# Mutating a minibinder against a methyltransferase domain-containing protein

A lone phenylalanine sits among the aliphatic and charged side chains of a mostly helical site on this methyltransferase domain-containing protein. A 63-residue minibinder met the site with two helices. All structures here were modelled, and every effect on binding was a computational judgement of the predicted interface, not a measurement.

Target: MDHNDSEEDPTSDYGDSIATSEFTSVNTRELYSYEHGRRYQGFLRGRYGLPNDDAEQVREGLKHKLYLDYLMDGELFLAPIGDNPQKIVDLGTGVGMWAQDVAENFPSARVIGTDLSPIQPHWTPPNVEFRVEDLEDENRPWTSIYADADLIHVRALLQTLRKPRQLLERAFEKLKPGAWIEIHEIVPFVFSDDDTAGYDHPMNKFYRLVEGPFTELYGWNLRFPFQIVQTVADVGFINVNERHSFTPVGRWHQEAKMREMGIFTQNILEDWATAMLDRPSIMGLTEEEAHELWHSIFETFNNTRIHAQLDWIDCWAQKPL

Starting binder: MRRRPRPRNRDGDDPSETVRSQIAALEKIMEKLERWSDDDDGPEVDRVLEALREYEEWLRRRA

Co-folded model of the target and the binder:
């Protein structure tokens, strides 16, 4: 019952015969990963490093609901941009959940969402425009469509960029004077207050195994969230705000609302680990080693004696007048 | 305004089929969580499921 071939020709789809010939000797594991029903972005094949299929998009939706319903107290952004914004930009918009919610709440605003992949839904509010662009292309400056923004929103993007500082510099240039950037990221590595989730926790082993190879292959900077506030200040932003929210991972917390956040966080991390361990050779793992690590992650997140937590950083900052 | 035929893309997707596939993936997560509802923290699981049903409804409006 191999579902991953139900789309028939994943590696030879349309133009993918090039990818098949280019990757036959080197990318056999990518072919097998595609046969597990995972799709990778086709615009810049192999560059992003994560699947962009429907399971990945559901994880983005889980994050959006966790932010909206728990971390943000029902607000879509923290930056004080007033009640009548005219232009809002969402970088790395994914399926466009945030952008569409903003567009519905601010019908007089023009909302522009940008992503590497054309994964946004067919129907959109009339004030939303989605664009497929590589935001790091040095030979393609950002167009004037992004100029004079009242808010530039960046969620779950900067860790996957080769030059996250350069992206922030470009955002600074496109903001109106006095307008805001807002950034939301997961700070890597789980922790605990009571030594039950430390260096040897399987999720932290997983983070360490991902970092090197994904930096080398895809330019990721997994630890960039530790540098966000300083980088935003160095670019020239003022009134730099920093907020941290800690969620449990799993259902161990004594407070009901914290357990709810723990359910979301557990599923977000499990799906991410599953997606990454689907290509174990990239991390120098055999398939057996990847399965053992995967199983350990799932086991420890279900063990209520392990009090793992995850840090969610929010940063919002203003372009000077 | 006339709809343009969608050019054949890299995987031949119809955007409406993509949204329906996202709904199916979400429903699998919800089924997993429904099995947790019988545990001691069932009310917390049920509140998370309520949030996911809101997300599912969001997707369906865009199918």
């Amino acid at each position: 019952m191999d579902h991953n071939d139900s789309e028939e020709d994943p590696t030879s789809d349309y133009g993918d015969s090039i990818a098949t010939s280019e990757f036959t000797s080197v990318n056999t594991r990518e072919l097998y990963s595609y046969e597990h029903g995972r799709r990778y972005q086709g615009f810049l094949r192999g560059r992003y490093g994560l699947p962009n299929d429907d399971a990945e998009q559901v994880r983005e939706g889980l994050k959006h609901k966790l932010y909206l319903d728990y971390l943000m107290d029902g607000e879509l952004f923290l930056a004080p941009i007033g009640d009548n914004p005219q232009k809002i930009v969402d970088l790395g918009t994914g399926v466009g959940m945030w952008a569409q919610d903003v567009a519905e709440n601010f019908p007089s605003a023009r909302v522009i969402g940008t992503d590497l992949s054309p994964i946004q839904p067919h129907w959109t509010p009339p004030n939303v425009e989605f664009r497929v662009e590589d935001l790091e292309d040095e030979n393609r400056p950002w167009t004037s469509i992004y100029a004079d923004a009242d808010l530039i929103h960046v969620r779950a993007l900067l860790q996957t960029l080769r030059k996250p500082r350069q992206l922030l510099e470009r955002a600074f240039e496109k903001l109106k004077p006095g307008a805001w950037i807002e950034i939301h990221e997961i700070v890597p590595f789980v922790f605990s207050d009571d030594d039950t989730a430390g260096y040897d926790h399987p999720m932290n082993k997983f983070y360490r195994l991902v970092e090197g190879p994904f930096t080398e292959l895809y330019g990721w900077n997994l630890r960039f969230p530790f540098q966000i506030v300083q980088t935003v200040a160095d670019v020239g932003f003022i009134n730099v705000n920093e907020r941290h929210s800690f969620t449990p991972v799993g259902r161990w917390h004594q407070e009901a609302k914290m357990r709810e956040m723990g359910i979301f966080t557990q599923n977000i991390l499990e799906d991410w680990a599953t997606a990454m361990l689907d290509r174990p050779s990239i991390m120098g793992l055999t398939e057996e080693e990847a399965h053992e690590l995967w199983h350990s992650i799932f086991e420890t997140f279900n063990n209520t004696r392990i009090h793992a937590q995850l840090d969610w950083i929010d940063c919002w900052a203003q372009k000077p007048l | 305004m006339r709809r343009r035929p969608r050019p054949r893309n890299r995987d031949g997707d119809d955007p409406s089929e993509t949204v329906r596939s996202q709904i199916a993936a979400l429903e699998k997560i919800m089924e997993k969580l429904e099995r947790w509802s019988d545990d001691d923290d069932g009310p917390e699981v049920d509140r998370v499921l309520e949030a996911l049903r809101e997300y599912e409804e969001w997707l369906r409006r865009r199918a």

## Candidate 1

The binder received glutamate in place of loop residue Asp41 and tryptophan in place of Arg47 on helix 2. The originals formed salt bridges with target Arg251 and Glu260, respectively. The pair was predicted to be strongly deleterious. Trp47 still lay against Glu260, but Glu41 found no steady partner, and the binder's Asp39 also lost Arg251 as the pose shifted. Losing these charge pairs probably contributed.

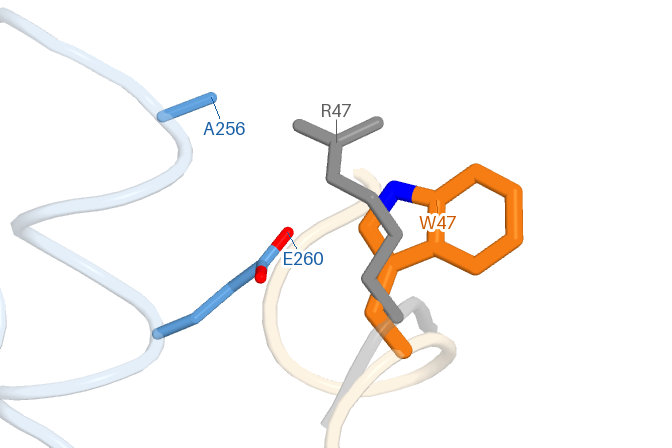
Tryptophan in place of Arg47 near target Ala256 and Glu260, with the old side chain gray, the new one orange and target residues blue. The close-ups each come from a single predicted structure, whose polar contacts are dashed; the text goes by what most predictions agree on, which may be fewer bonds.

## Candidate 2

Helix 1 took tyrosine in place of Val19, which touched target Pro121, and lysine in place of Gln22, which lay against target Asp54 and Gln57. The calculation disfavored this candidate. Tyr19 kept Pro121, while Lys22 added a salt bridge to Asp54 and a hydrogen bond to Gln57. These contacts did not explain the setback.

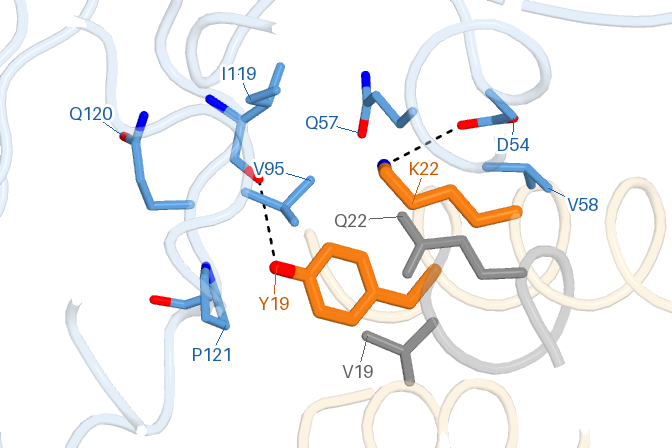
Lysine in place of Gln22 and tyrosine in place of Val19, near target Asp54, Gln57 and Pro121.

## Candidate 3

Proline went in place of Arg8, which had no steady contact in the N-terminal loop, and isoleucine in place of Leu33, which rested on target Ile263 from helix 1. The result was predicted to bind more tightly and became the current lead. Pro8 stayed free, while Ile33 reached both Ile263 and Asn267. The branched side chain may have fitted this target helix better, although neither mutation was tested alone.

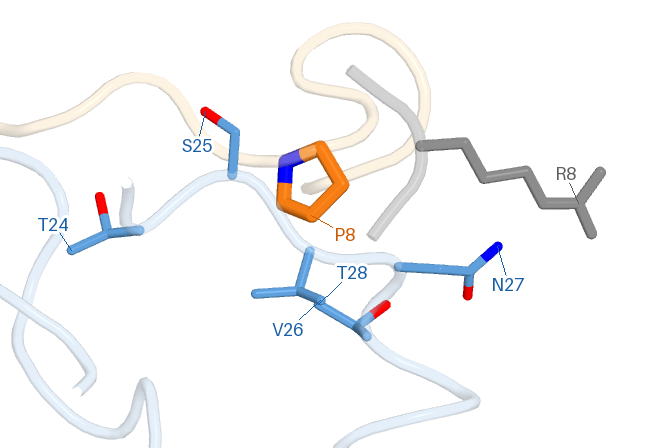
Proline in place of Arg8 near target Thr24 to Thr28, with the old binder laid onto the new pose.

## Candidate 4

The N-terminal loop received proline in place of Arg6 and aspartate in place of Pro8, neither of which held the target steadily. The change was predicted to be neutral and was not kept. The new residues also stayed free, and target Arg251 traded the binder's Asp41 for Glu44, perhaps an even exchange.

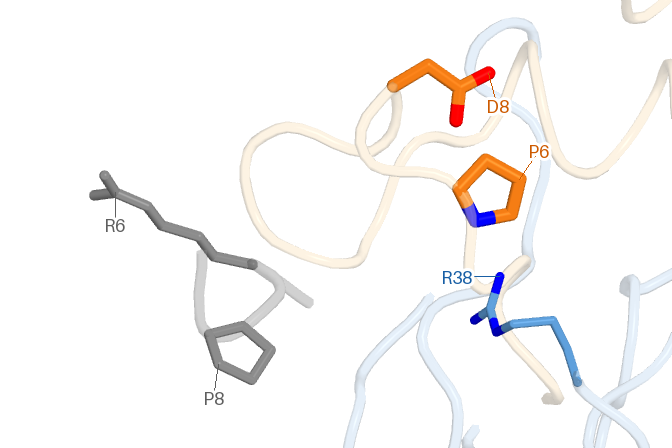
Proline in place of Arg6 and aspartate in place of Pro8, with target Arg38 and the old binder laid onto the new pose.

## Candidate 5

This candidate carried tyrosine in place of Leu26, which packed against target Val58, and asparagine in place of Glu54. That helix 2 glutamate paired with target Lys65 but lay near the like-charged Asp69. The mutations were expected to reduce affinity sharply. No reliable pose emerged, so crowding by the ring and loss of the salt bridge remained only possibilities.

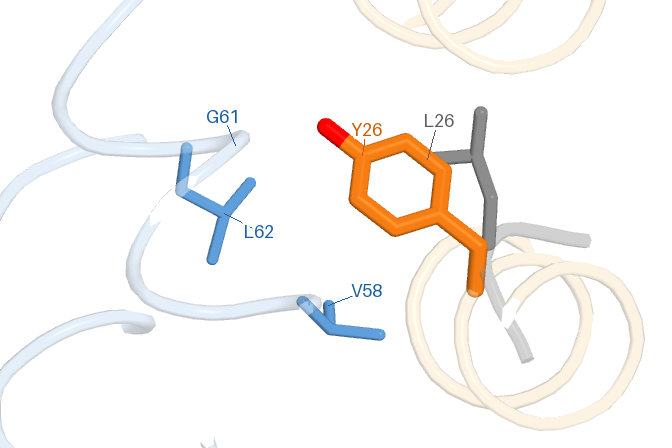
Tyrosine in place of Leu26, near target Val58, Gly61 and Leu62.

## Candidate 6

Helix 1 received aspartate in place of Pro15, which touched target His122, and alanine in place of Leu26, a partner of target Val58. Much weaker binding was predicted. Asp15 hydrogen-bonded to His122 and Ala26 still touched Val58, but the binder shifted, separating its Ile33 from Ile263 and its Leu52 from Phe264. With candidate 5, this hinted that position 26 suited a medium-sized hydrophobe, though both trials carried a second mutation.

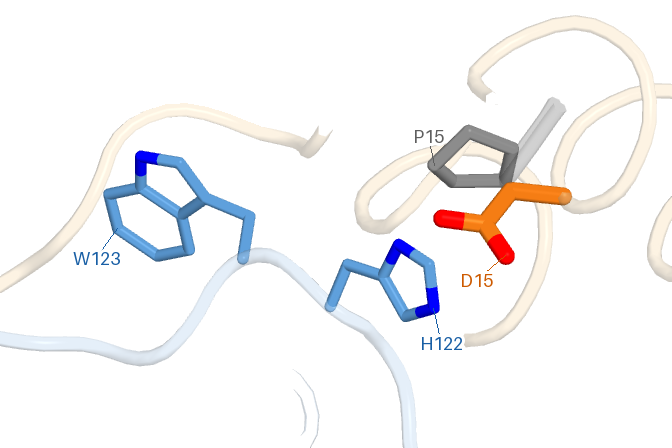
Aspartate in place of Pro15, near target His122 and Trp123.

## Candidate 7

Serine went in place of Asp13, which had no steady partner, and lysine in place of Glu44. That loop glutamate touched target Ala256 and Glu260 and formed a salt bridge with Arg259. The calculation strongly disfavored the pair. Ser13 stayed free, Lys44 only grazed the target, and the binder's Asp41 lost Arg251. A positive charge was probably unwelcome near these arginines.

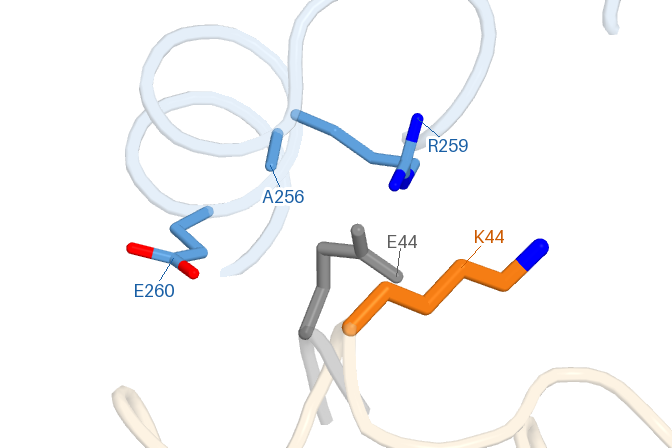
Lysine in place of Glu44, near target Ala256, Arg259 and Glu260.

## Candidate 8

The mutations were glutamine in place of Pro7, which brushed target His122, and isoleucine in place of Ala25, which barely reached target Asp54, Ala55 and Val58 from helix 1. They were expected to enhance affinity, and this became the current lead. Gln7 only skimmed target Ser25, but Ile25 packed against all of alanine's neighbours, plausibly filling a gap. The binder's Gln22 and Trp58 also gained hydrogen bonds to target Asp54 and Asp101, respectively.

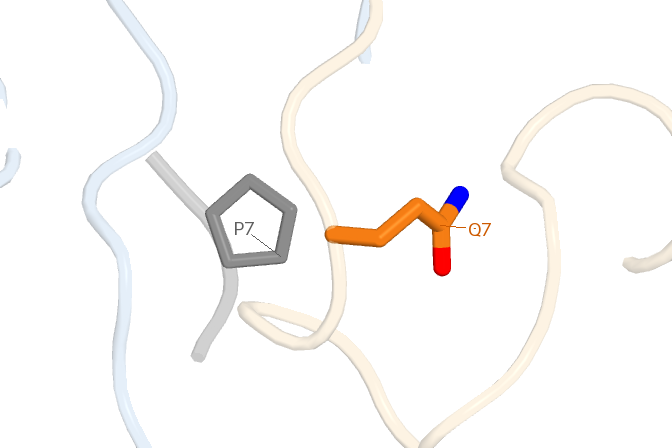
Glutamine in place of Pro7, with the old binder laid onto the new pose and no target residue close enough to draw.

## Candidate 9

The binder took proline in place of Arg6, which now brushed target His122 and residues near the N-terminus, and arginine in place of Ser21, which hydrogen-bonded to target Asp54. Predicted affinity was essentially unchanged, and the current lead stood. Pro6 had no steady contact and Arg21 formed a salt bridge with Asp54, apparently replacing one polar interaction with a comparable one.

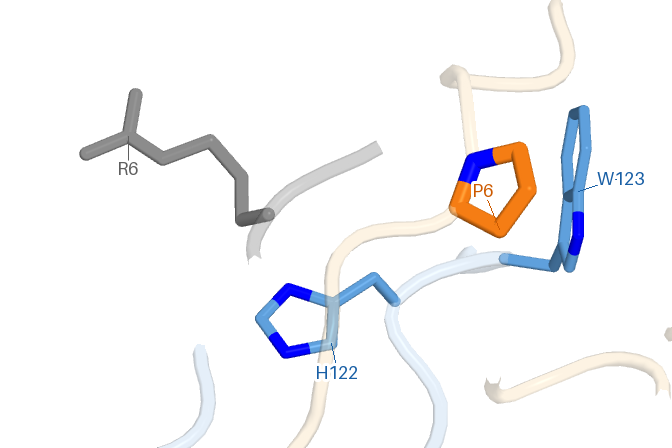
Proline in place of Arg6 near target His122 and Trp123, with the old binder laid onto the new pose.

## Candidate 10

This candidate combined leucine in place of Arg2, phenylalanine in place of Ile29, tyrosine in place of Ile33 and serine in place of Asp41. Arg2 had been free, Ile29 touched target Leu62, Ile33 touched Ile263 and Asn267, and Asp41 now only grazed Arg251 and Arg259. The set was predicted to be severely deleterious. The complex could not be modelled with confidence. The aromatic rings may have overfilled the face of helix 1, but no mutation could be singled out.

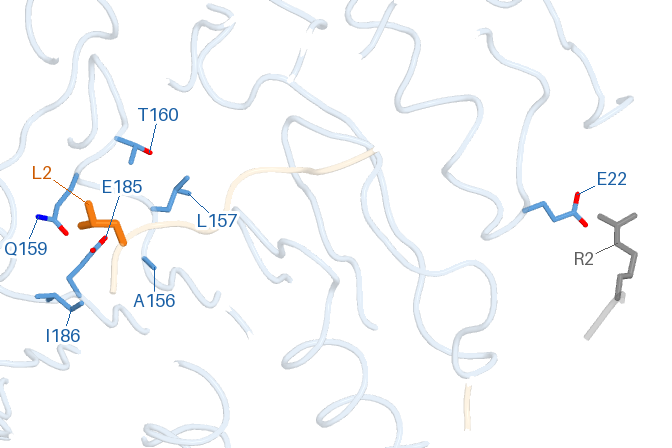
Leucine in place of Arg2 near target Glu22, Leu157 and Glu185, with the variant laid onto the earlier pose.

## Candidate 11

Helix 2 received alanine in place of Leu52, which packed against target Leu62 and Phe264, and leucine in place of Tyr55. The tyrosine lay across target Val58, Gly61, Lys65 and Met97 and hydrogen-bonded to the Gln57 backbone. This candidate was predicted to bind more weakly. Ala52 barely reached Leu62, and Leu55 kept much of the packing but could not supply the hydrogen bond. The smaller side chains likely left the interface underfilled.

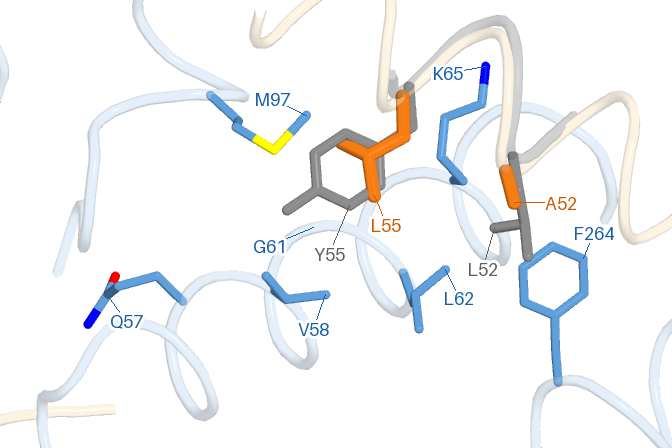
Leucine in place of Tyr55 and alanine in place of Leu52, near target Gln57, Leu62, Met97 and Phe264.

## Candidate 12

The N-terminal loop took tyrosine in place of Arg6 and isoleucine in place of Arg10, both only glancing contacts. Helix 2 took arginine in place of Tyr55, with the contacts just described, and phenylalanine in place of Val48, which sat against target Glu260, Ile263 and Phe264. A large loss of affinity was predicted. No dependable pose was found. Excess bulk at position 48 or a positive charge beside target Lys65 could have contributed.

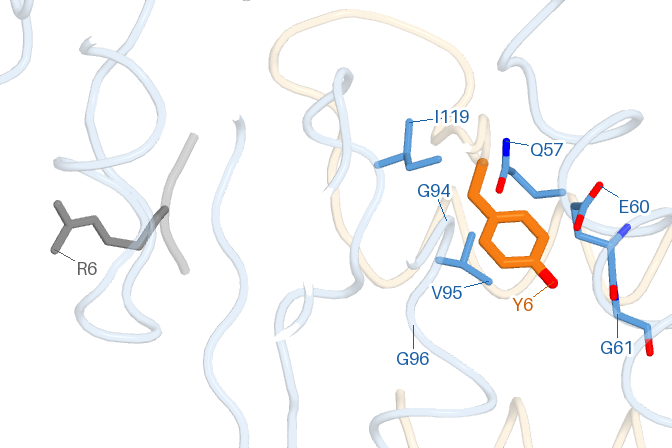
Tyrosine in place of Arg6 near target Gln57, Glu60 and Val95, with the variant laid onto the earlier pose.

## Candidate 13

The mutations were lysine in place of Met1, proline in place of Arg6, aspartate in place of Glu44 and serine in place of Ala51. Met1 and Arg6 had little or no contact, Glu44 paired with target Arg259, and Ala51 touched target Phe264. The combination was predicted to be beneficial and became the current lead.

Lys1 and Pro6 were free, and Asp44 only brushed Glu260, so the Arg259 salt bridge appeared dispensable. Ser51 hydrogen-bonded to target Asp69, and the binder's Pro43 settled against Arg251 and Ile263, while its Ile33 left Asn267. The new contacts may have outweighed the losses, but credit could not be assigned.

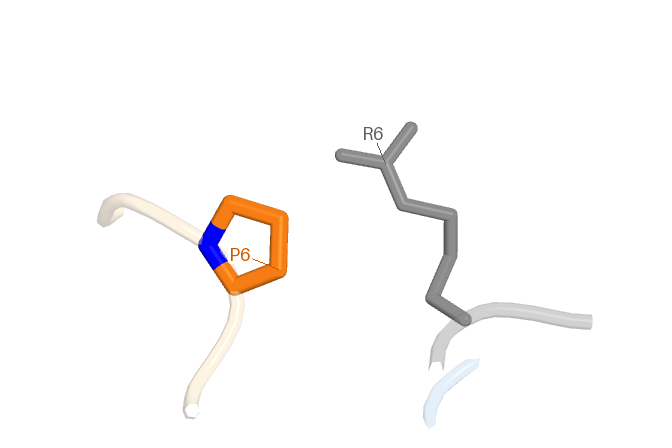
Proline in place of Arg6, with the old binder laid onto the new pose and no target residue close enough to draw.

## Candidate 14

Glutamate went in place of loop residue Gly12 and arginine in place of Lys28 on helix 1. Neither original had a steady target contact. The calculation showed no clear preference, so the current lead remained. Both replacements also stayed off the target, which probably explained the indifference.

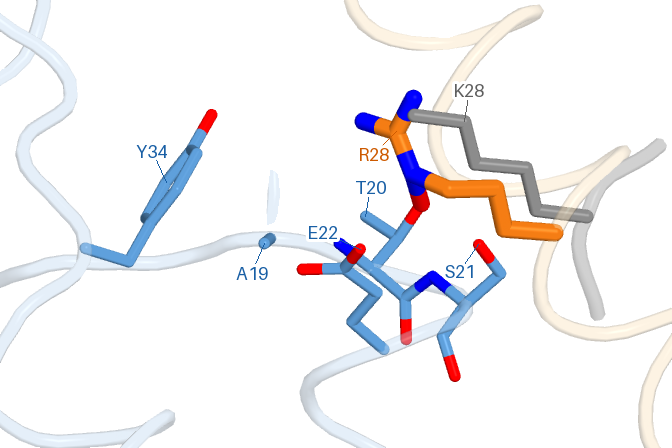
Arginine in place of Lys28, near target Ala19 to Glu22 and Tyr34.

## Candidate 15

The binder received leucine in place of the unengaged Arg4 and arginine in place of Ser21, the hydrogen-bond partner of target Asp54. The pair was predicted to be neutral and was not retained. Leu4 stayed free, and Arg21 again formed a salt bridge with Asp54 without evident advantage over serine.

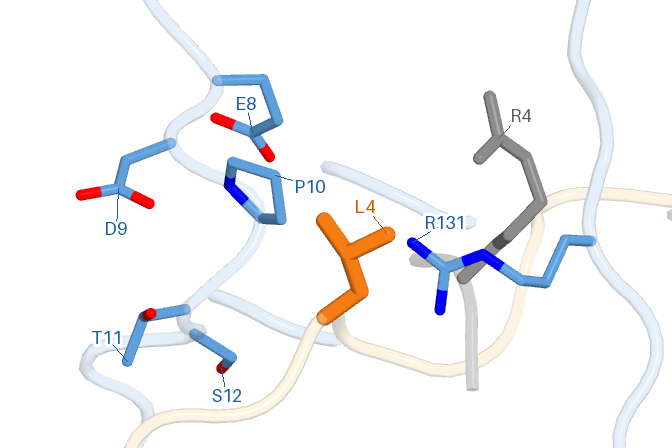
Leucine in place of Arg4 near target Glu8 to Ser12 and Arg131, with the old binder laid onto the new pose.

## The final design

Candidate 13 was the best overall, with a confidently modelled interface and much tighter predicted binding than the start. It carried Lys1, Pro6, Gln7, Pro8, Ile25, Ile33, Asp44 and Ser51.

Final binder: KRRRPPQPNRDGDDPSETVRSQIAILEKIMEKIERWSDDDDGPDVDRVLESLREYEEWLRRRA

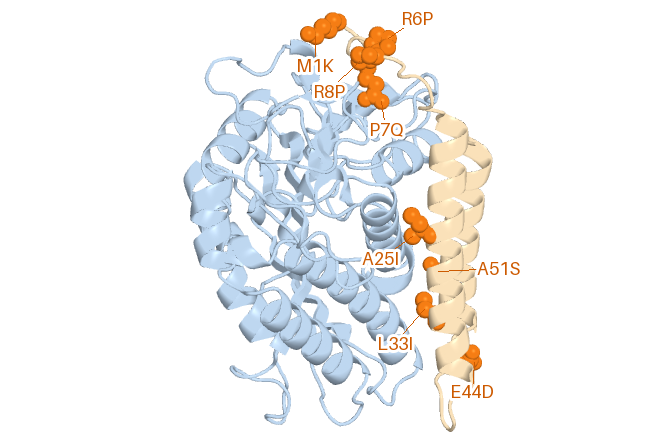
The final complex, with the target pale blue, the binder pale orange and side chains that differ from the start as orange spheres.

## What this target wants

The predictions favored aliphatic side chains along the middle of the interface: binder Ile25 and Leu26 on target Val58, Ile33 on Ile263, and Val48 and Leu52 around Phe264. Aromatic residues lay toward the ends, with binder Trp36 against Arg251 and Ile263, and Tyr55 and Trp58 against Met97.

Polar partners surrounded this core. Binder Ser21 and Gln22 hydrogen-bonded to target Asp54, and Ser51 to Asp69. Binder Lys32, Arg47, Glu54 and Arg62 paired with target Glu270, Glu260, Lys65 and Glu104, respectively.

The calculations disfavored candidates that put aromatic rings at binder positions 26, 29, 33, 47 or 48, shrank Leu26 or Leu52, replaced Tyr55, or placed lysine at 44. Mutations always came in groups, so these position-by-position lessons remained inferences. The N-terminal loop tolerated several changes, and a new salt bridge to target Asp54 did not guarantee better predicted affinity.